The target is a carrier domain-containing protein from Chloroflexota, possibly shown here as one domain of a longer chain. Carrier domains generally ferry chemical intermediates between enzymes on a flexible cofactor arm.

Target sequence: MTEIENKIRKFLSENFILSEQADQLSPSDSFLEKGIIDSTGILELVFFVEDQFNVQIDTAEVLPENFDSIQNLSAYIRRKQGAG

The binder is a 75-residue minibinder rich in β-strands.

Starting design: PPSPNVRVIVVEWGGETAVQIQERNDDGRQVILATAVFDMVVDSYEISDDGNTVTITLYDEDDDEYYIAVWRRRQ

A model of the two together, with the target as the first chain:
Amino acid sequence: MTEIENKIRKFLSENFILSEQADQLSPSDSFLEKGIIDSTGILELVFFVEDQFNVQIDTAEVLPENFDSIQNLSAYIRRKQGAG
Amino acid sequence: PPSPNVRVIVVEWGGETAVQIQERNDDGRQVILATAVFDMVVDSYEISDDGNTVTITLYDEDDDEYYIAVWRRRQ
């Protein structure tokens, strides 16, 4: 489990779901289909990601292919860190 | 002239639209000025040159109408 994924799970357990539920999420589980994050929750997640990973998120990049699972979000974060 | 430190984040998620207005303060942190949720699509938005007004154009798919929401900095 990567450090990025660990931080995402911790954020989820602090804000939206129980720690046990966060630990049990598959990396590919859809946040939308599981009903664990709504639109304002995505705003909170954006703020968290910018702060924790020192990246700047363009609102055009706030899309399900980037944000709808631990796996997608981790991959997006790695791309932003590598892109500069 | 430099752009204002105000930005708008638009999130379309699960049939809802959340809009958040943020400002970068002097220490480089983003602070939240306003958050609103709409059941309409954001068609466009405009931030005034001085950063004190944000105008959001919303499109309601159900009635095929456009609406304006305006945020103004308190002064």

Its first two strands lie across a groove between target helices and loops. Binder Trp13 fills the greasiest part, against target Leu32, Ile42, Pro64 and Phe67, and its side chain also hydrogen-bonds to the backbone of target Ile37. Binder Val11 and Ala18 pack around target Leu43, with Ile9 and Gln20 alongside. At the other end, binder Arg7 forms a salt bridge with target Glu50 and hydrogen-bonds to the backbone of Ile57. Binder Glu16 hydrogen-bonds to target Ser39, and the backbone of binder Val10 to target Thr59.

All structures and binding effects described here are computed from models; none has been tested at the bench.

## Mutant 1: I9W, T35I, Y45N

Binding to the target is what is assessed for this mutant, and it is predicted to bind far less strongly than the template, which stays as it was. In the template, Ile9 packs on target Leu43 and Thr59, while Thr35 and Tyr45 only graze the target. The mutant has no reliable modelled placement, so its contacts cannot explain the drop. Tryptophan's bulk at position 9 may be hard to fit.

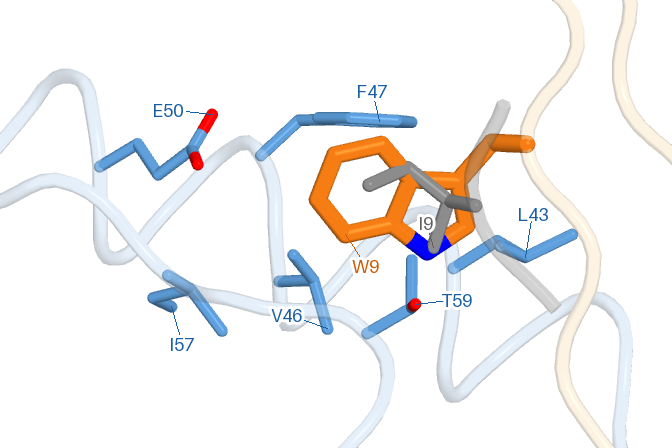
Close-up of I9W, with the old side chain gray, the new one orange and target residues including Leu43, Phe47 and Thr59 blue. The close-ups each come from a single predicted structure, whose polar contacts are dashed; the discussion ignores those that don't recur across predictions.

## Mutant 2: R7H, I9W, E16I

Placed together in the template, these changes are predicted to shift binding unfavorably, and by a wide margin, so the template is kept. Arg7 had its salt bridge to target Glu50, Ile9 its packing on Leu43 and Thr59, and Glu16 its hydrogen bond to Ser39. Again the model offers no dependable pose. Histidine is a weaker positive charge than arginine, which may cost something opposite Glu50, but the three effects cannot be separated.

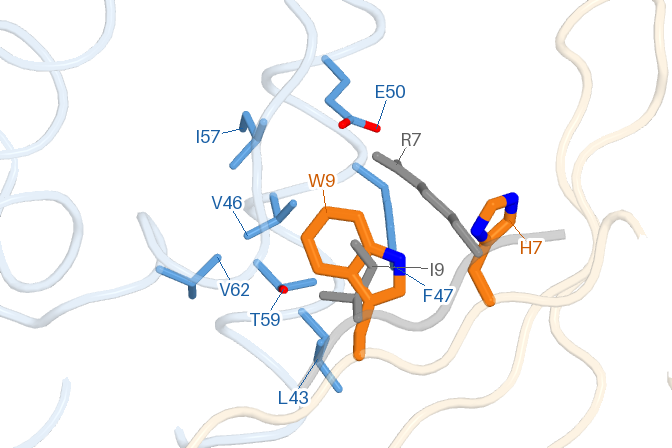
Close-up of I9W and R7H, with target residues including Leu43, Glu50, Ile57 and Thr59.

## Mutant 3: Q20F, R24Q, Q30F

For this mutant the predicted affinity goes down, steeply, and the template remains. Gln20 packs on target Leu43; Arg24 and Gln30 merely skirt Gln56 and Phe47. Two phenylalanines add greasy bulk and R24Q removes a positive charge, but without a trustworthy pose the contacts leave the loss unexplained.

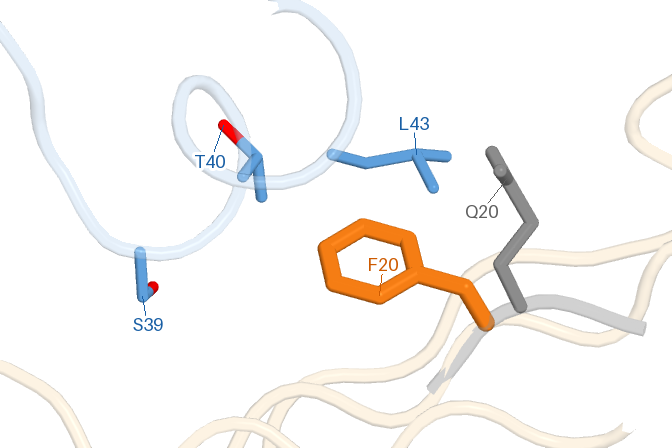
Close-up of Q20F, with target residues Ser39, Thr40 and Leu43.

## Mutant 4: R7D, I9Y

Versus the template, this mutant is predicted to bind worse, and it is not carried forward. Asp7 loses both the salt bridge to target Glu50 and the hydrogen bond to the backbone of Ile57, and holds nothing steadily. Tyr9 keeps Thr59 but lets go of Leu43. A likely contributor is charge: aspartate cannot pair with a glutamate.

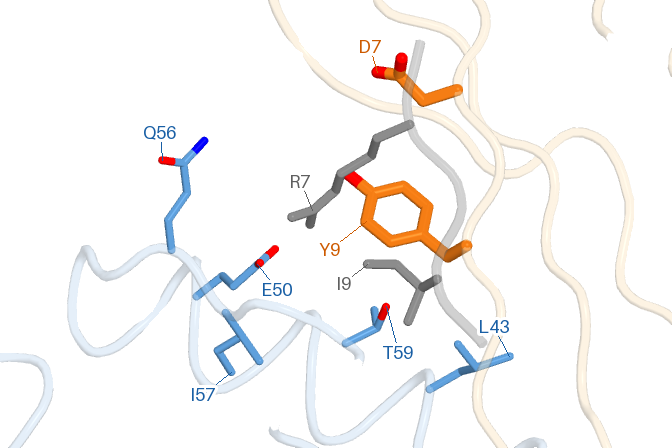
Close-up of I9Y and R7D, with target residues Leu43, Glu50, Gln56, Ile57 and Thr59.

## Mutant 5: I9Y, Q22R

According to the prediction, these changes make the binder worse at holding the target, so the template stands. That is surprising from the new contacts alone. Tyr9 packs on target Val46 and Thr59 and hydrogen-bonds to Glu50; Arg22, formerly a glutamine grazing Phe47, now packs there and forms a salt bridge with Glu50. But Arg7 loses its own salt bridge to Glu50, and Val10 its backbone bond to Thr59. Perhaps the new arginine largely replaces a charge pairing that already existed.

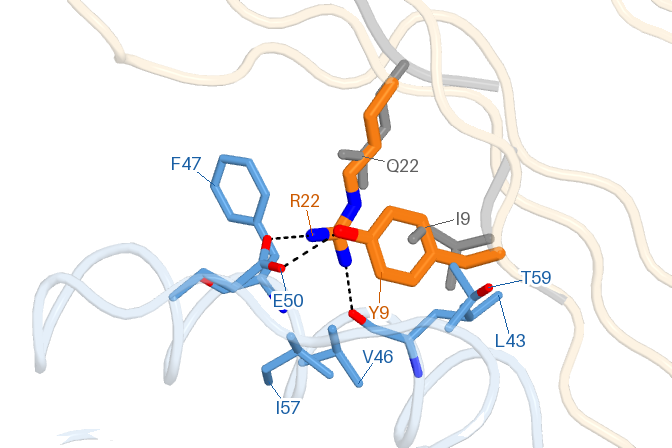
Close-up of I9Y and Q22R, with target residues including Val46, Phe47, Glu50 and Thr59.

## Mutant 6: V8R, Q22L

Assessed for binding to the target, this mutant is predicted to bind far less strongly than the template, which is retained. Both original residues sit at the margin, Val8 near target Thr59 and Gln22 near Phe47. There is no dependable pose for the mutant, so the contacts give no reason for so large a loss.

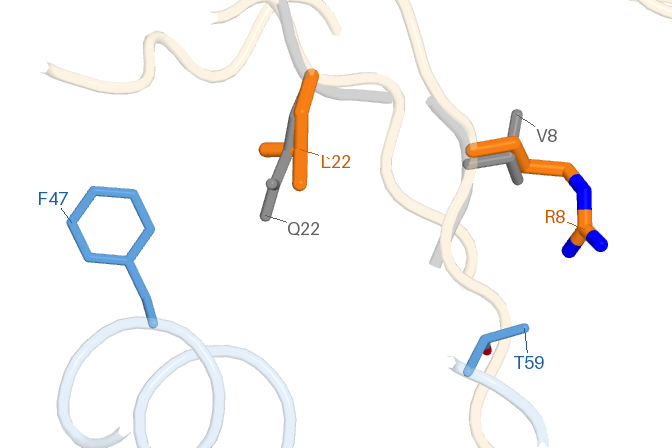
Close-up of Q22L and V8R, laid onto the earlier design's pose, with target residues Phe47 and Thr59.

## Mutant 7: Q20A, Y59F

Placed in the template, these changes are predicted to leave binding about where it was, and the template is unchanged. Ala20 still packs on target Leu43 and now reaches Phe47 as well. Ile9 swaps Leu43 for Phe47, and Ala18 loses Thr40. Residue 59 has no steady target contact in either form. Small, nonpolar alanine seems an adequate stand-in for glutamine against this greasy patch.

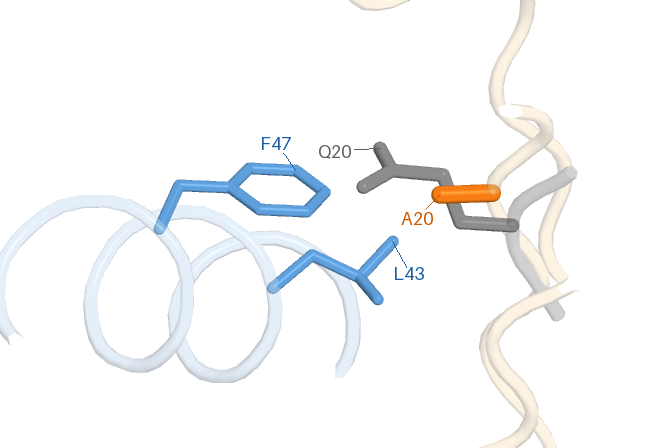
Close-up of Q20A, with target residues Leu43 and Phe47.

## Mutant 8: I9Y, Q20A, Q30R

For this mutant the predicted affinity goes up, and it becomes the new template. Tyr9 packs on target Val46, Phe47 and Thr59 and hydrogen-bonds to Glu50. Ala20 touches Leu43 and Phe47. Arg30, formerly a glutamine at the edge of Phe47, now packs on it and forms salt bridges with Glu50 and Asp51. Added positive charge beside two target acids plausibly helps, though the gain belongs to the set.

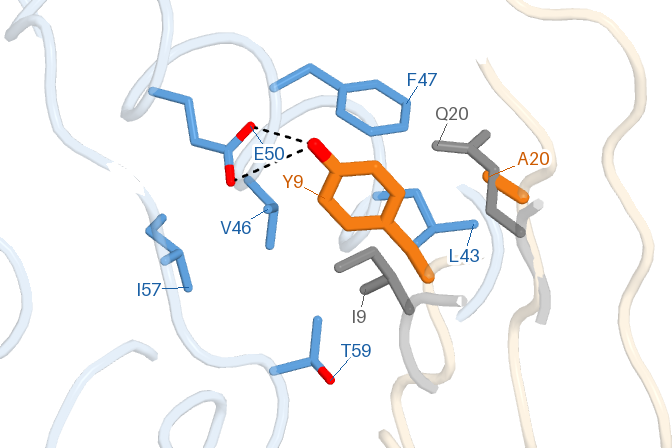
Close-up of I9Y and Q20A, with target residues including Leu43, Val46, Phe47 and Glu50.

## Mutant 9: E16R, A20Y, R30Q

Versus the template, this mutant is predicted to bind much worse, and it is dropped. Arg16 gives up the hydrogen bond to target Ser39. Tyr20 touches the same Leu43 and Phe47 as alanine did. Gln30 keeps a hydrogen bond to Glu50 but loses the salt bridges to Glu50 and Asp51, and binder Arg24 loses its own to Asp51. The lost charge pairing is a reasonable suspect, not an isolated cause.

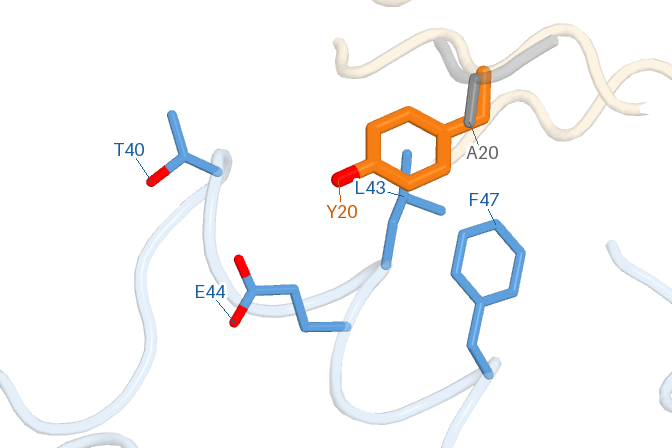
Close-up of A20Y, with target residues Thr40, Leu43, Glu44 and Phe47.

## Mutant 10: V10A, Q22R

According to the prediction, these changes make the binder better at holding the target, and this mutant is the new template. Ala10 loses the backbone hydrogen bond to target Thr59. Arg22, replacing a glutamine without steady contact, packs on Phe47 and forms salt bridges with Glu50 and Asp51, while Arg24 loses its link to Asp51. Here Arg7 keeps its salt bridge, unlike in the earlier Q22R mutant, so the new charge pairing may be a truer addition.

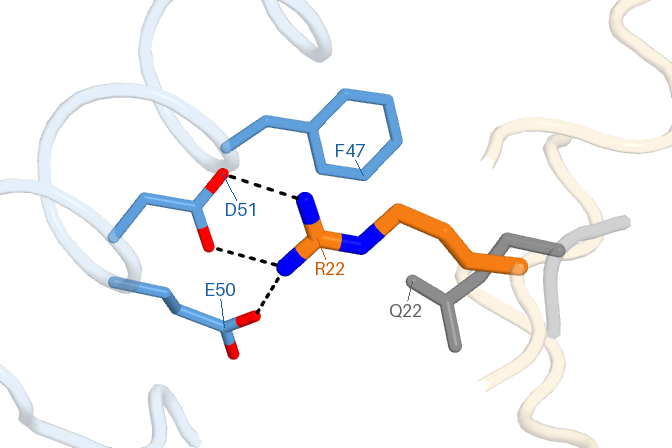
Close-up of Q22R, with target residues Phe47, Glu50 and Asp51.

## Mutant 11: A18D, A20R

Binding to the target is assessed once more, and this mutant is predicted to bind far less strongly than the template, which holds its place. Yet contacts are gained: Asp18 hydrogen-bonds to target Thr40 and packs on Ser39 and Leu43, while Arg20 hydrogen-bonds to the backbone of Thr40 and packs on Leu43 and Phe47. The contacts do not account for the loss; one possibility is the cost of placing charged groups against greasy side chains.

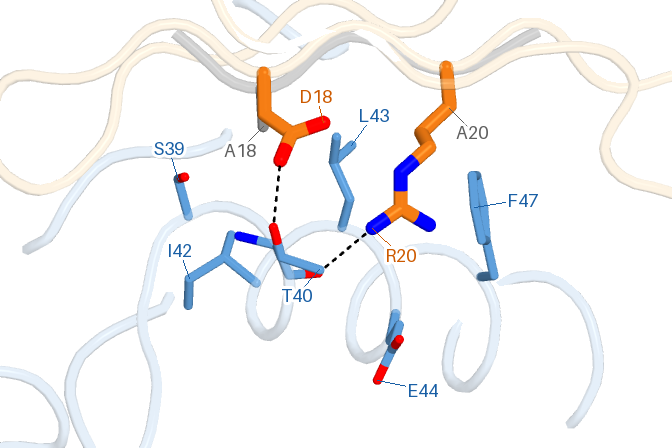
Close-up of A18D and A20R, with target residues including Ser39, Thr40, Leu43 and Phe47.

## Mutant 12: R7N, E16I

Placed in the template, these changes are predicted to shift binding unfavorably, so the template is kept. Asn7 has no steady contact where Arg7 had a salt bridge to target Glu50, packing on Gln56 and a hydrogen bond to the backbone of Ile57. Ile16 still packs on Ser39 but loses the hydrogen bond. Neutral asparagine cannot replace arginine's charge, which probably contributes.

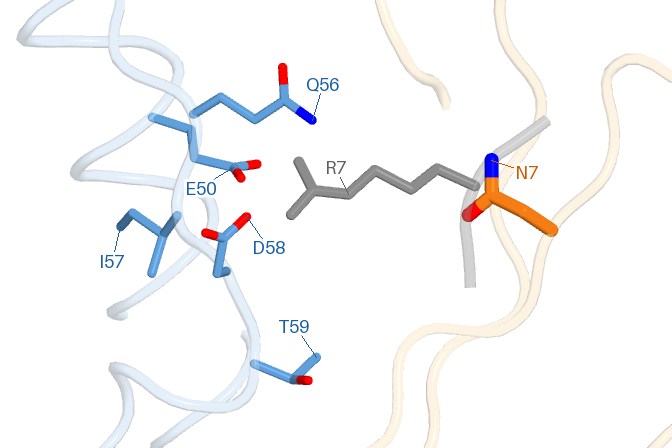
Close-up of R7N, with target residues including Glu50, Gln56, Ile57 and Thr59.

## Mutant 13: A10Y, R22D

For this mutant the predicted affinity drops sharply, and the template stays. Tyr10 regains the backbone hydrogen bond to target Thr59, so that bond does not rescue the design. Asp22 replaces salt bridges to Glu50 and Asp51 with a negative charge close to Glu50. Repulsion between like charges is the likeliest contributor, though A10Y may add to the loss.

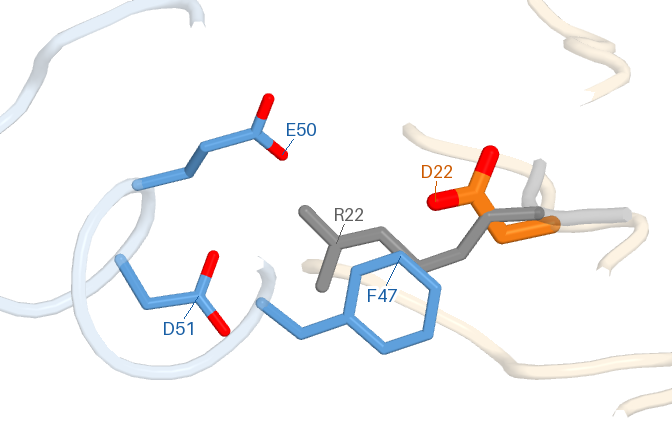
Close-up of R22D, with target residues Phe47, Glu50 and Asp51.

## Mutant 14: A20Q, D26P

Versus the template, this mutant is predicted to bind far worse, and it goes no further. Gln20 packs on target Leu43 instead of Phe47, perhaps a poorer match because its tip is polar. Residue 26, in a loop, has no steady target contact before or after. These modest shifts do not explain so large a drop, and the proline's share is unknown.

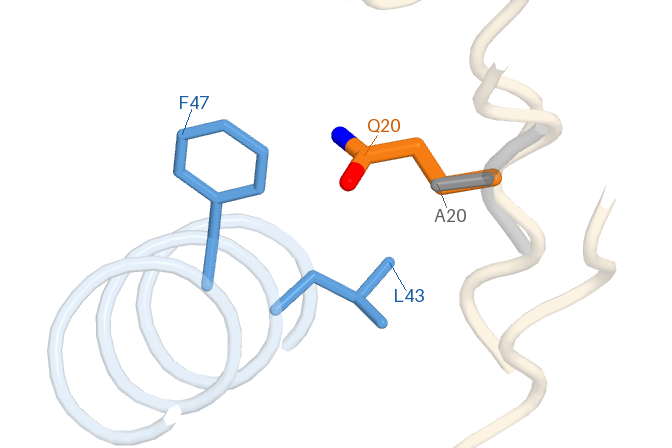
Close-up of A20Q, with target residues Leu43 and Phe47.

## Mutant 15: V19M, I32W

According to the prediction, these changes make the binder much worse at holding the target, leaving the template in place. Residue 19 grazes target Leu43 either way. Ile32 packs on Phe47, whereas Trp32 has no steady contact. The larger ring system may simply not fit where isoleucine did.

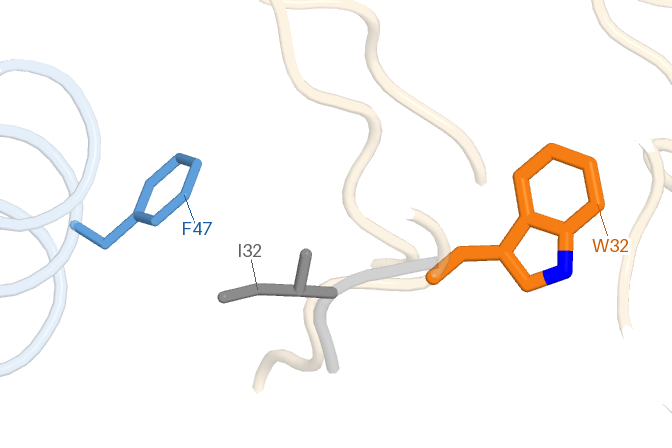
Close-up of I32W, with target residue Phe47.

## Mutant 16: P4E, I56L

Assessed for binding to the target, this mutant is predicted to bind more strongly than the template, and it takes over as template. Neither position, one in a loop and the other in the last strand, has steady target contact before or after. The contacts therefore offer no explanation, and the credit cannot be divided.

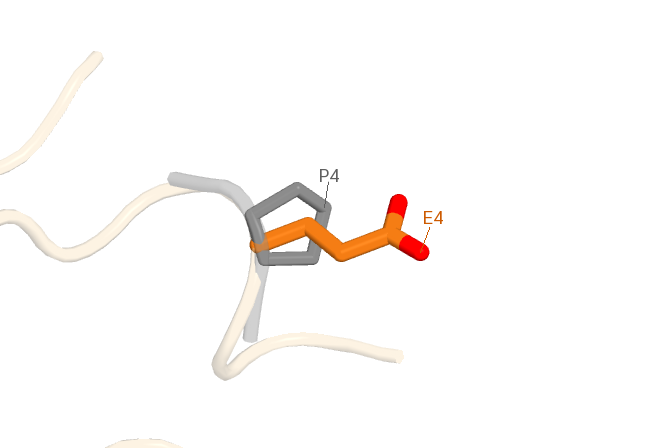
Close-up of P4E, where no target residue is close enough to be drawn.

## Mutant 17: W13N, R22Y

Placed in the template, these changes are predicted to shift binding strongly in the unfavorable direction, so the template survives. Asn13 keeps only target Ile42 and gains a hydrogen bond to Ser39, giving up Leu32, Val62, Leu63, Pro64 and Phe67. Tyr22 still packs on Phe47 but loses the salt bridges to Glu50 and Asp51. Arg7 also loses its contacts. A small polar side chain probably cannot fill tryptophan's greasy pocket.

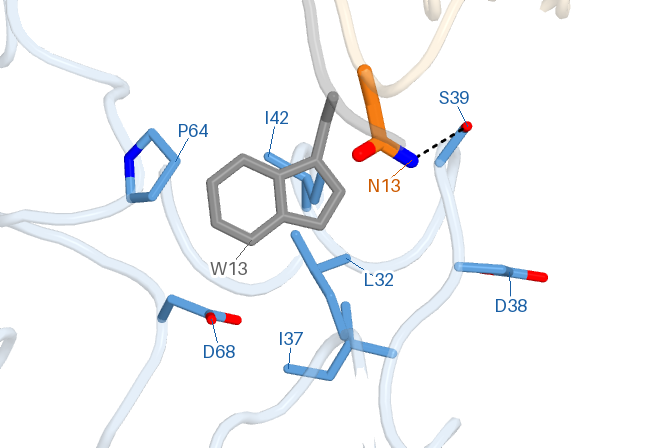
Close-up of W13N, with target residues including Leu32, Ile37, Ser39, Ile42 and Pro64.

## Mutant 18: A10N, E16L

For this mutant the predicted affinity is essentially flat, and the template is not replaced. Asn10 restores the backbone hydrogen bond to target Thr59. Leu16 keeps its packing on Ser39 but loses the hydrogen bond; the backbone of Trp13 gains one to the same serine, which may compensate.

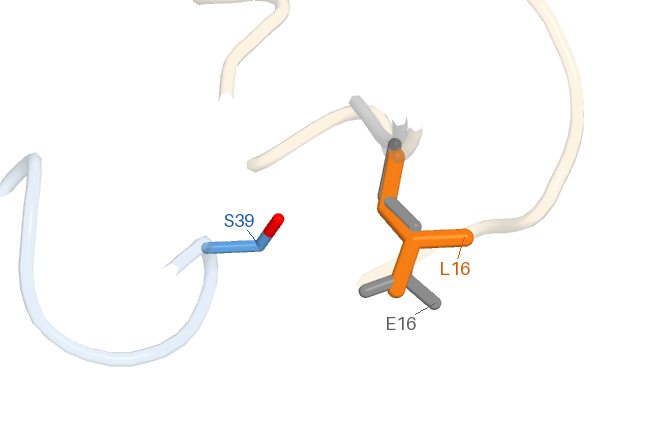
Close-up of E16L, with target residue Ser39.

## What this target wants

The best design is the P4E, I56L mutant, which also carries I9Y, Q20A, Q30R, V10A and Q22R. It is predicted to bind far better than the starting design.

Final design: PPSENVRVYAVEWGGETAVAIRERNDDGRRVILATAVFDMVVDSYEISDDGNTVTLTLYDEDDDEYYIAVWRRRQ

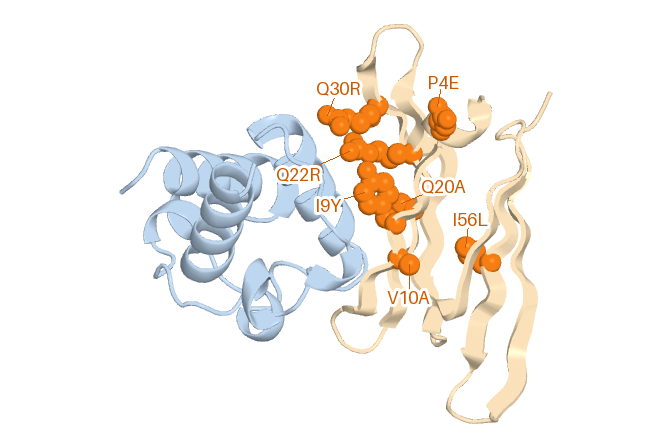
The whole final complex, target pale blue and binder pale orange, with side chains that differ from the start as orange spheres.

The predictions favor a greasy core with a positively charged rim. At the core, position 13 appears to want a large aromatic: Trp13 fills the pocket lined by target Leu32, Ile42, Pro64 and Phe67, and asparagine fares badly, though alongside R22Y. Small alanines suit positions 18 and 20, by target Leu43 and Phe47; charged or bulkier replacements there all sit in losing mutants. Isoleucine at 32 looks preferable to tryptophan.

At the rim, target Glu50 and Asp51 favor arginine at positions 7, 22 and 30. Aspartate at 7 or 22 is best avoided, and neutral replacements also lose, always in company. Context matters: Q22R appears in a losing mutant when Arg7 gives up its salt bridge, and in a winning one when Arg7 keeps it.

Tyrosine at 9 bridges both zones, but wins only alongside Q20A and Q30R; tryptophan there fails in both mutants that carry it. Position 10 accepts alanine or asparagine, so its backbone bond to target Thr59 seems dispensable. Position 16 tolerates leucine, at least beside A10N, while arginine and isoleucine appear only in losing sets. Finally, P4E and I56L are a reminder that changes away from the interface can matter for reasons the contacts do not show.